# Side-chain substitutions in a minibinder against Photobacterium prepilin peptidase

A largely helical site on prepilin peptidase from Photobacterium poses a mixed chemical problem. Nonpolar side chains lie beside charged ones, so a binder has to shield the former from water while leaving the latter solvated or paired.

The target sequence, possibly one domain of the protein, is: MDYQSILHLCENRQRLNTLIETKRNRYNLLLKRSRTLKQQIRYIDEQLITNINTPPIPSPSVSSQQNAAEIFQRTLRQQWKKKQQLLHIETTMAIHAKSIERIEVLVEETTNTLRAYKRQVVNREAIDIQLLLQLKQLEIKLLLTLESYNIDANVSR

The starting design, a helical minibinder of 78 residues, is: DDDEAFRGIYIVILNFKDALFRSGDPERARRIRRIIERLQEDPRDLEAYEEALRLAREYGIFDEDEERAFVRIFRRLR

All structures and binding outcomes here come from computation, and none is measured. Each design is made from, and compared with, the baseline, meaning the best design up to that point.

## 1. D18->G

D18->G removes an acidic side chain from binder helix 1. The start has no reliable pose on the target, so the contacts of D18 are unknown. The predicted call is reduced binding. The variant also lacks a reliable pose, leaving no contacts to explain the loss.

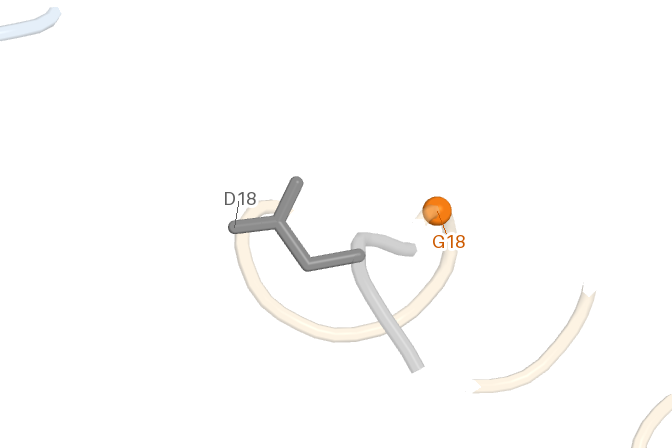
D18->G with the old binder laid onto the new pose, the old side chain gray and the new orange; target residues, blue in other close-ups, are too distant to draw. Only one of the repeated predictions is pictured each time, with dashes for its possible hydrogen bonds; the description keeps to bonds found in a majority of the models.

## 2. R76->W

R76->W trades a positive charge in binder helix 4, with no known partner, for a large aromatic ring. Its modelled effect is to weaken binding. The binder's placement remains uncertain, and so does the cause.

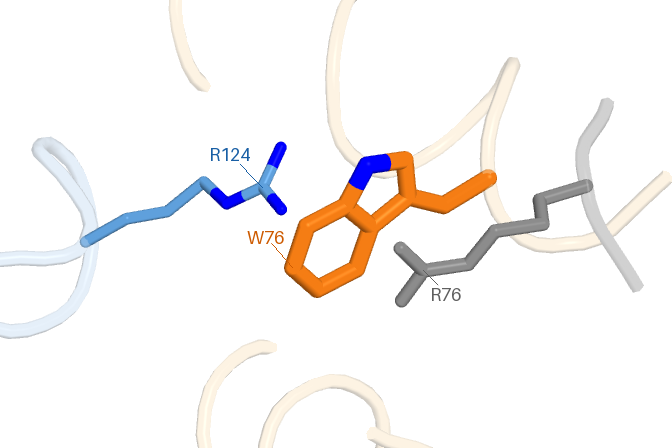
R76->W, shown with target R124.

## 3. F70->N + R72->K

F70->N + R72->K makes an aromatic position polar and exchanges one basic residue for another, both in binder helix 4 and without assignable contacts. The computed verdict is reduced binding. Neither substitution can be singled out, and no dependable pose emerges.

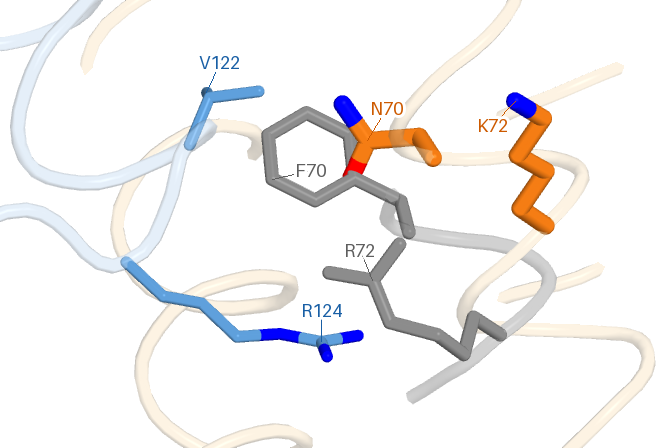
F70->N + R72->K, shown with target V122 and R124.

## 4. F70->V

F70->V keeps this binder position, whose partners are unknown, nonpolar but makes it smaller. The prediction is weaker binding, again without a settled pose. Both valine and asparagine remove the ring, which may matter for packing.

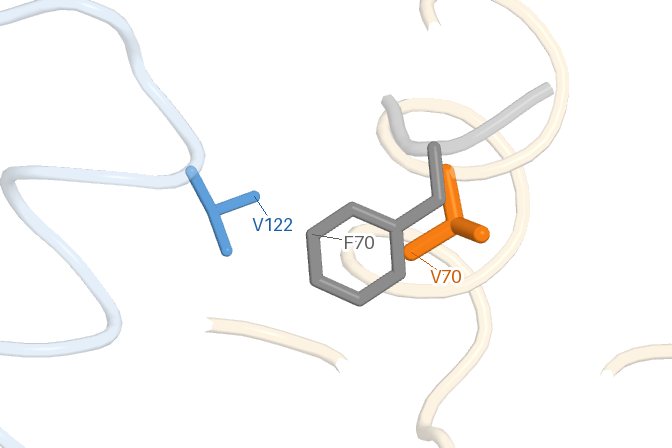
F70->V, shown with target V122.

## 5. Q40->M

Q40->M replaces a polar amide in binder helix 2, also without known contacts, with a flexible nonpolar side chain. Its predicted effect is to strengthen binding greatly. The binder now takes a defined pose, with M40 against target Y3, Q4 and L7. Methionine probably suits the ring of target Y3 and the hydrocarbon of L7 better than glutamine, which is costly to remove from water. This design replaces the start as the baseline.

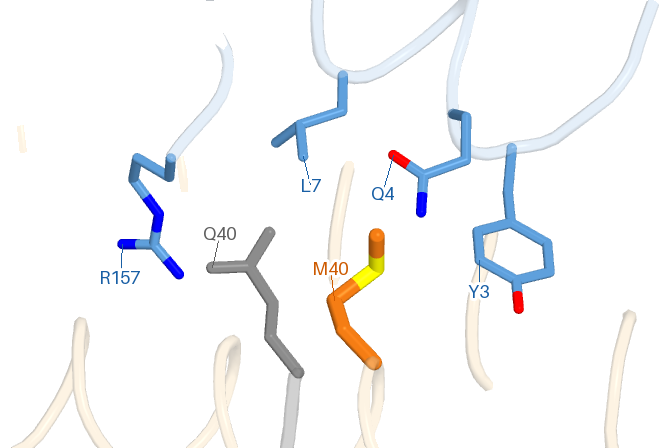
Q40->M, shown with target Y3, Q4, L7 and R157.

## 6. F6->R

F6->R puts a charge in binder helix 1, where phenylalanine rests against target Y3. The modelled verdict is essentially unchanged binding, and the baseline stays. R6 finds no lasting partner, and binder Y10 loses contact with target Y117. The phenylalanine contact therefore appears dispensable.

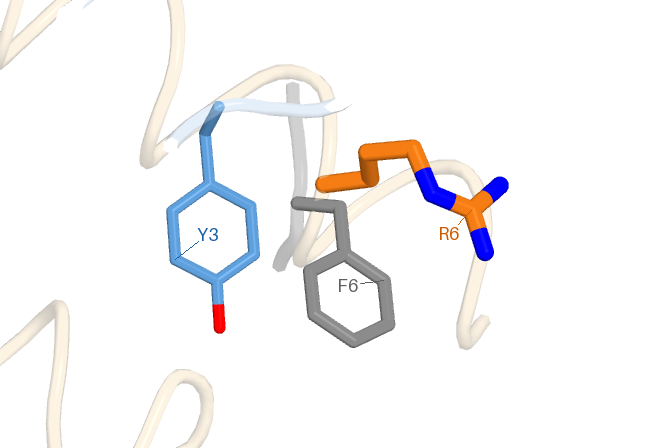
F6->R, shown with target Y3.

## 7. L20->E

L20->E introduces an acid in binder helix 1, replacing a leucine that makes no consistent target contact. The predicted call is enhanced binding. E20 makes none either, so direct contacts do not explain the gain. The substitution joins M40 in the baseline.

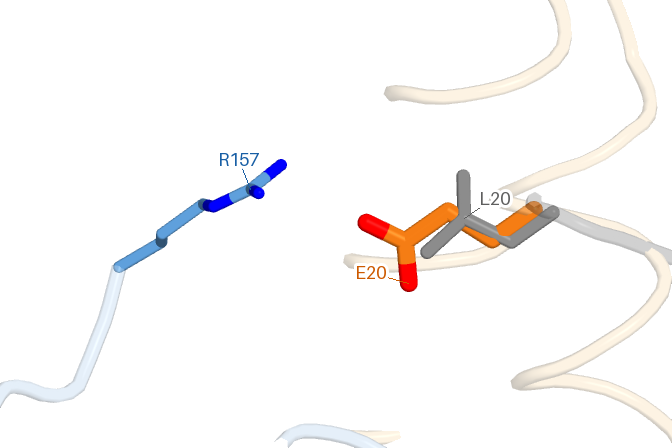
L20->E, shown with target R157.

## 8. E66->D

E66->D shortens an acid in binder helix 4 that lies against target K118 and V122 and forms a salt bridge with K118. Its computed effect is to weaken binding. D66 keeps the bridge but loses target V122, suggesting that glutamate's extra methylene supplies useful packing in addition to the charge.

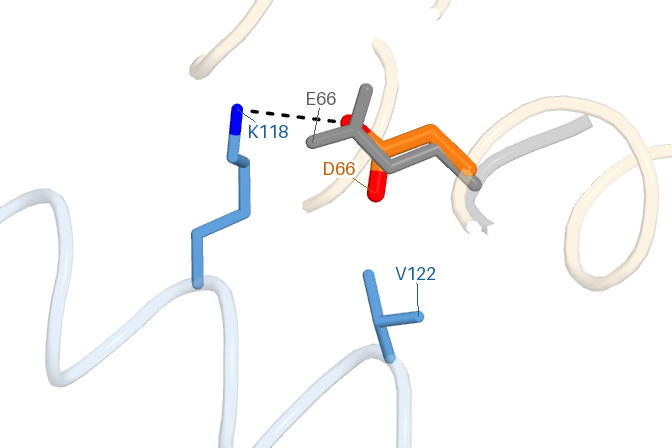
E66->D, shown with target K118 and V122.

## 9. E50->D

E50->D applies the same shortening in binder helix 3, at a residue with no regular target partner. The predicted verdict is about the same binding, and E50 stays. D50 also remains off the interface, where side-chain reach presumably matters less.

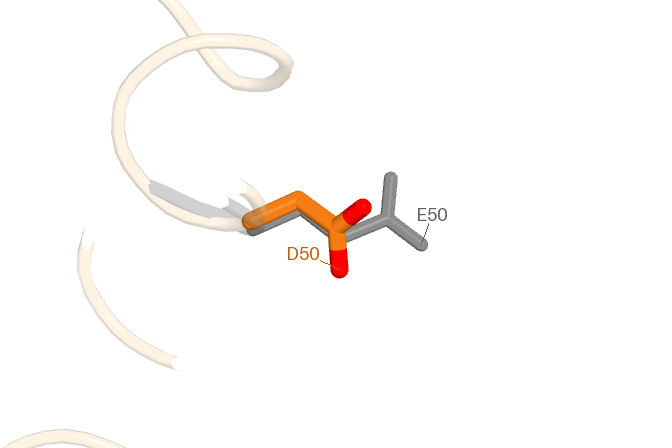
E50->D, with no target residue near enough to draw.

## 10. K17->G

K17->G removes a lysine in binder helix 1 that runs along target L7, C10 and E11 and forms a salt bridge with E11. The prediction is reduced binding. G17 only grazes target L7 and C10. Binder F21 gains contact with target C10 and E11, and binder I36 with target L7, while binder F6 and Y10 lose contacts around target D2 and Y3. Lysine likely contributes both its hydrocarbon stem and its charged tip, and glycine may also loosen the helix.

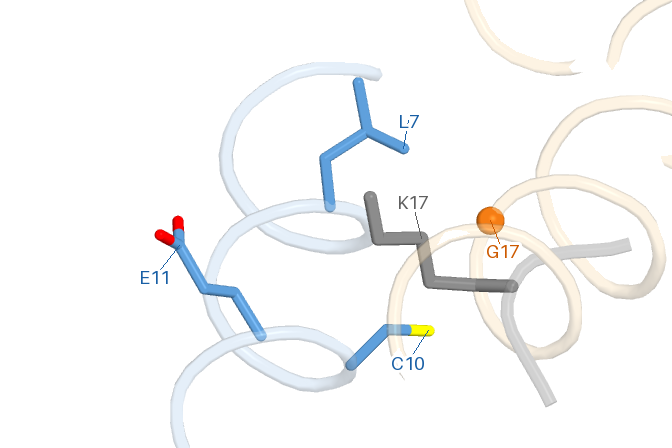
K17->G, shown with target L7, C10 and E11.

## 11. R7->D + K17->G

R7->D + K17->G combines that lysine removal with a charge reversal in binder helix 1. R7 hydrogen-bonds to the backbone of target V121 and V122 and touches V121 and the like-charged R124. The pair's modelled effect is to weaken binding. D7 forms a salt bridge with target R124 but gives up the backbone bonds, and G17 again loses target E11. The new bridge apparently cannot offset the missing lysine, and the effect of D7 alone is unknown.

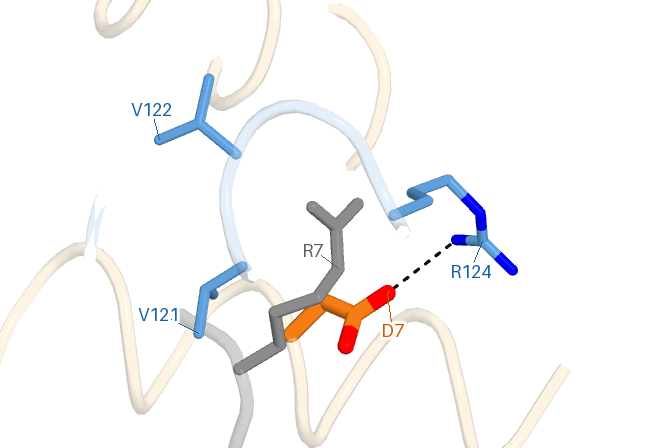
R7->D, shown with target V121, V122 and R124.

## 12. F6->R + I9->V

F6->R + I9->V alters two residues of binder helix 1 that both touch target Y3. The computed verdict is improved binding, and both enter the baseline. R6 and V9 each contact target Y3. Binder F21 gains target C10 and E11, while binder Y10 loses target Y117 and its hydrogen bond to the Y3 backbone, and binder L14 loses target L114.

Because F6->R alone is neutral on an earlier baseline, the gain plausibly comes from valine or from the combination. A smaller residue may let the helix settle differently.

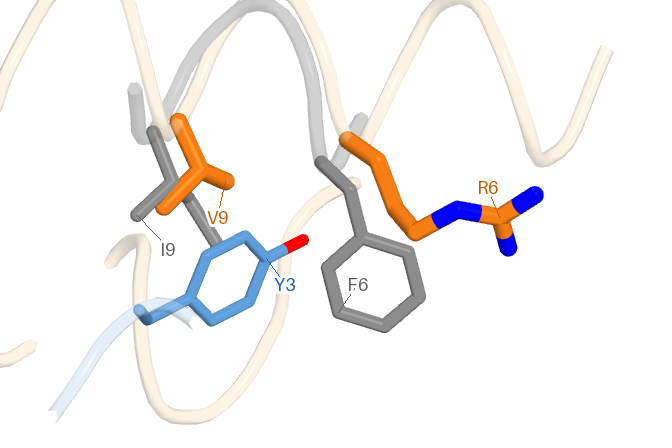
F6->R + I9->V, shown with target Y3.

## 13. R7->E + F21->N

R7->E + F21->N changes both ends of binder helix 1. R7 now touches target V121 and R124, and binder F21 covers target C10, E11 and Q14. The predicted call is reduced binding. E7 forms a salt bridge with target R124 but loses V121, and N21 retains only target Q14. Binder I11 also loses target V122. Lost packing may outweigh the new charge pair, although the two substitutions cannot be separated.

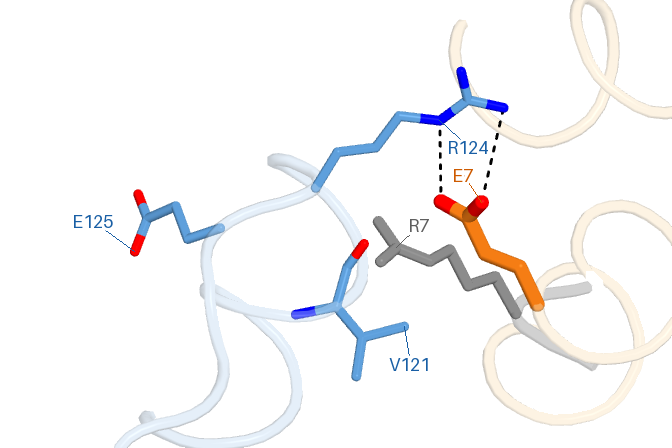
R7->E, shown with target V121, R124 and E125.

## 14. V9->W

V9->W places the largest side chain where the binder's valine meets target Y3. Its predicted effect is to weaken binding sharply. W9 reaches target Y3 and L7, but binder I13 loses target Y3 and I6, and other contacts shift. The bulky ring probably displaces its neighbours from the target, consistent with a position that has limited room.

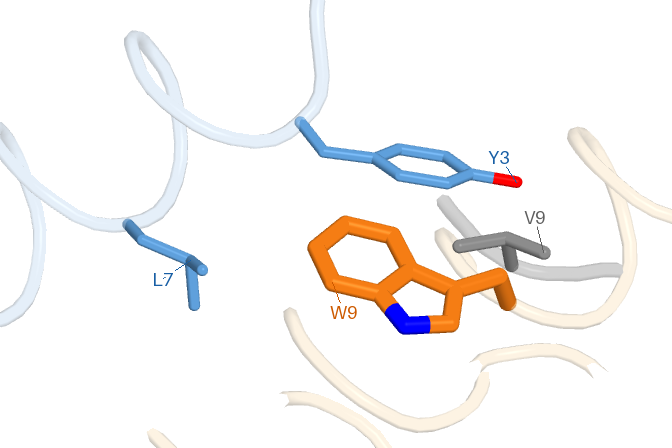
V9->W, shown with target Y3 and L7.

## 15. F21->Y

F21->Y adds a hydroxyl to the binder ring covering target C10, E11 and Q14. The modelled verdict is roughly unchanged binding, so F21 stays. Y21 keeps only target Q14, as N21 does. Losing target C10 and E11 at this position is thus unlikely to explain design 13 by itself.

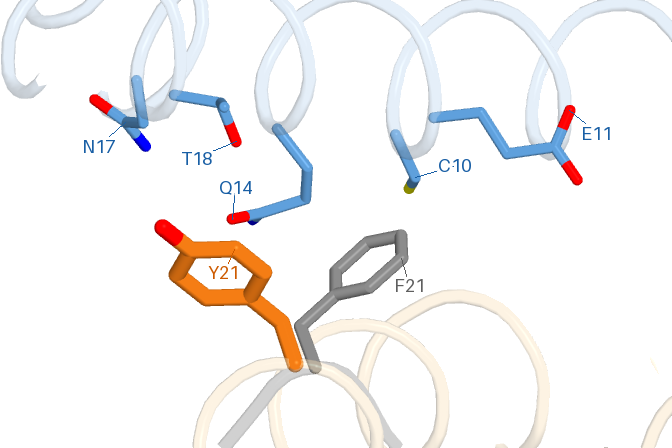
F21->Y, shown with target C10, E11, Q14, N17 and T18.

## 16. R6->I + I13->V

R6->I + I13->V changes binder R6, which touches target Y3, and trims binder I13, which sits in helix 1 against target Y3, I6 and L7. The prediction is similar binding, and neither is kept. Binder I6 still meets target Y3, while V13 loses target L7. Binder Y10 and M40 gain hydrogen bonds to target Y3, which may compensate.

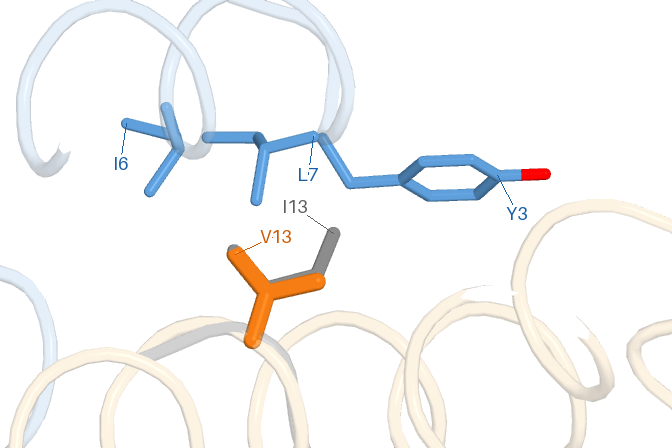
I13->V, shown with target Y3, I6 and L7.

## 17. R6->M + R7->Q

R6->M + R7->Q neutralizes adjacent binder arginines, the first against target Y3 and the second against target V121 and R124. The computed effect is to weaken binding. M6 retains target Y3. Q7 touches target R124 and hydrogen-bonds to the V121 backbone, but no longer packs against that valine. This loss is a possible cause, though the pair alone cannot establish it.

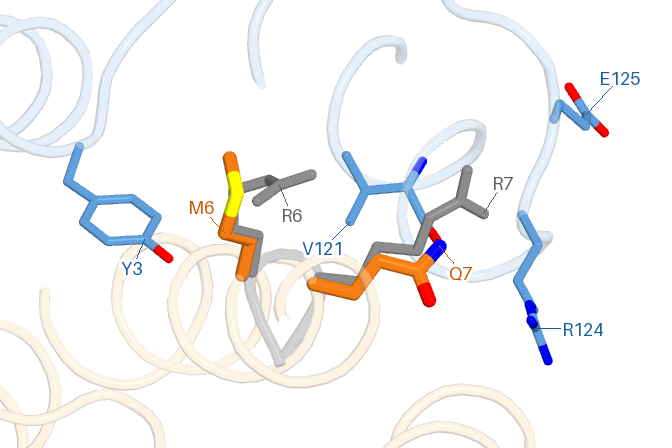
R6->M + R7->Q, shown with target Y3, V121, R124 and E125.

## 18. R6->M

R6->M alone replaces the binder arginine beside target Y3. The predicted verdict is essentially unchanged binding, and R6 stays. M6 lies against target Y3 and adds a hydrogen bond through its backbone. This points to R7->Q as the likely liability in design 17.

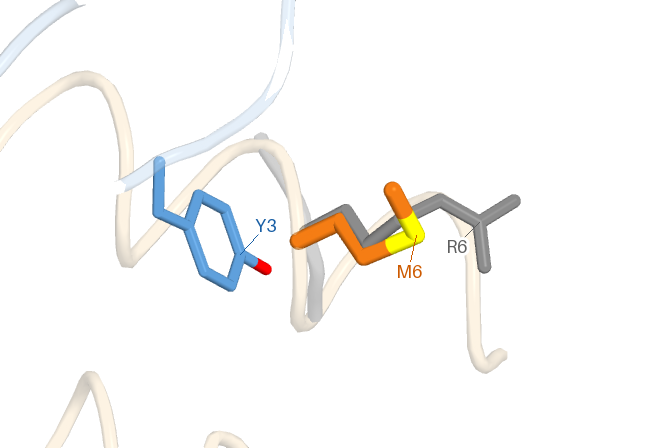
R6->M, shown with target Y3.

## The final design and what the target favors

The best design overall is design 12, which carries F6->R + I9->V + L20->E + Q40->M. It has a confidently modelled interface and is predicted to bind far better than the start.

Its sequence is: DDDEARRGVYIVILNFKDAEFRSGDPERARRIRRIIERLMEDPRDLEAYEEALRLAREYGIFDEDEERAFVRIFRRLR

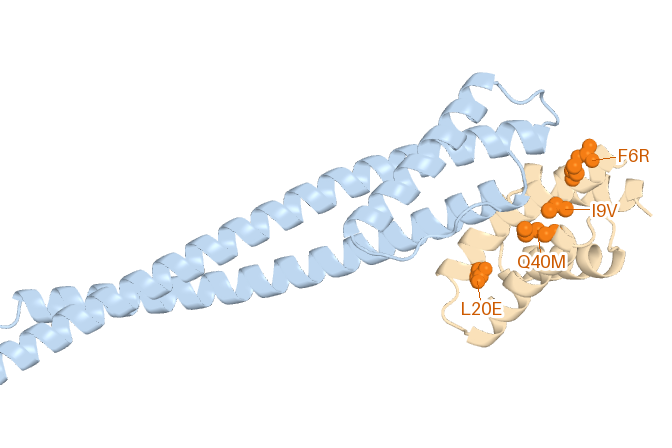
The whole final complex, with the target pale blue, the binder pale orange and side chains that differ from the start as orange spheres.

The predictions favor a binder helix that lays nonpolar side chains along the target. Binder V9, Y10 and I13 together cover target Y3, I6 and L7, while binder I11 and L14 extend the surface to target Y117, K118 and V122. Methionine at binder position 40 adds to the cover over target Y3 and L7 and gives the clearest predicted gain. Position 9 favors a compact nonpolar residue, whereas position 6 accepts varied side chains and position 21 accepts either phenylalanine or tyrosine.

Around this core, the predictions favor long charged side chains that also pack: binder K17 against target E11, binder E66 against target K118 and V122, and binder R7 against target V121, despite the nearby target R124. Binder E4 and D18 form salt bridges with target R124 and R13, respectively. Glutamate is preferred to leucine at binder position 20, for reasons the contacts do not reveal.

The predictions argue against tryptophan at binder positions 9 or 76, glycine at 17 or 18, a shorter acid at 66 and loss of the ring at 70. They also give no support to replacing binder R7 merely to improve the charge match.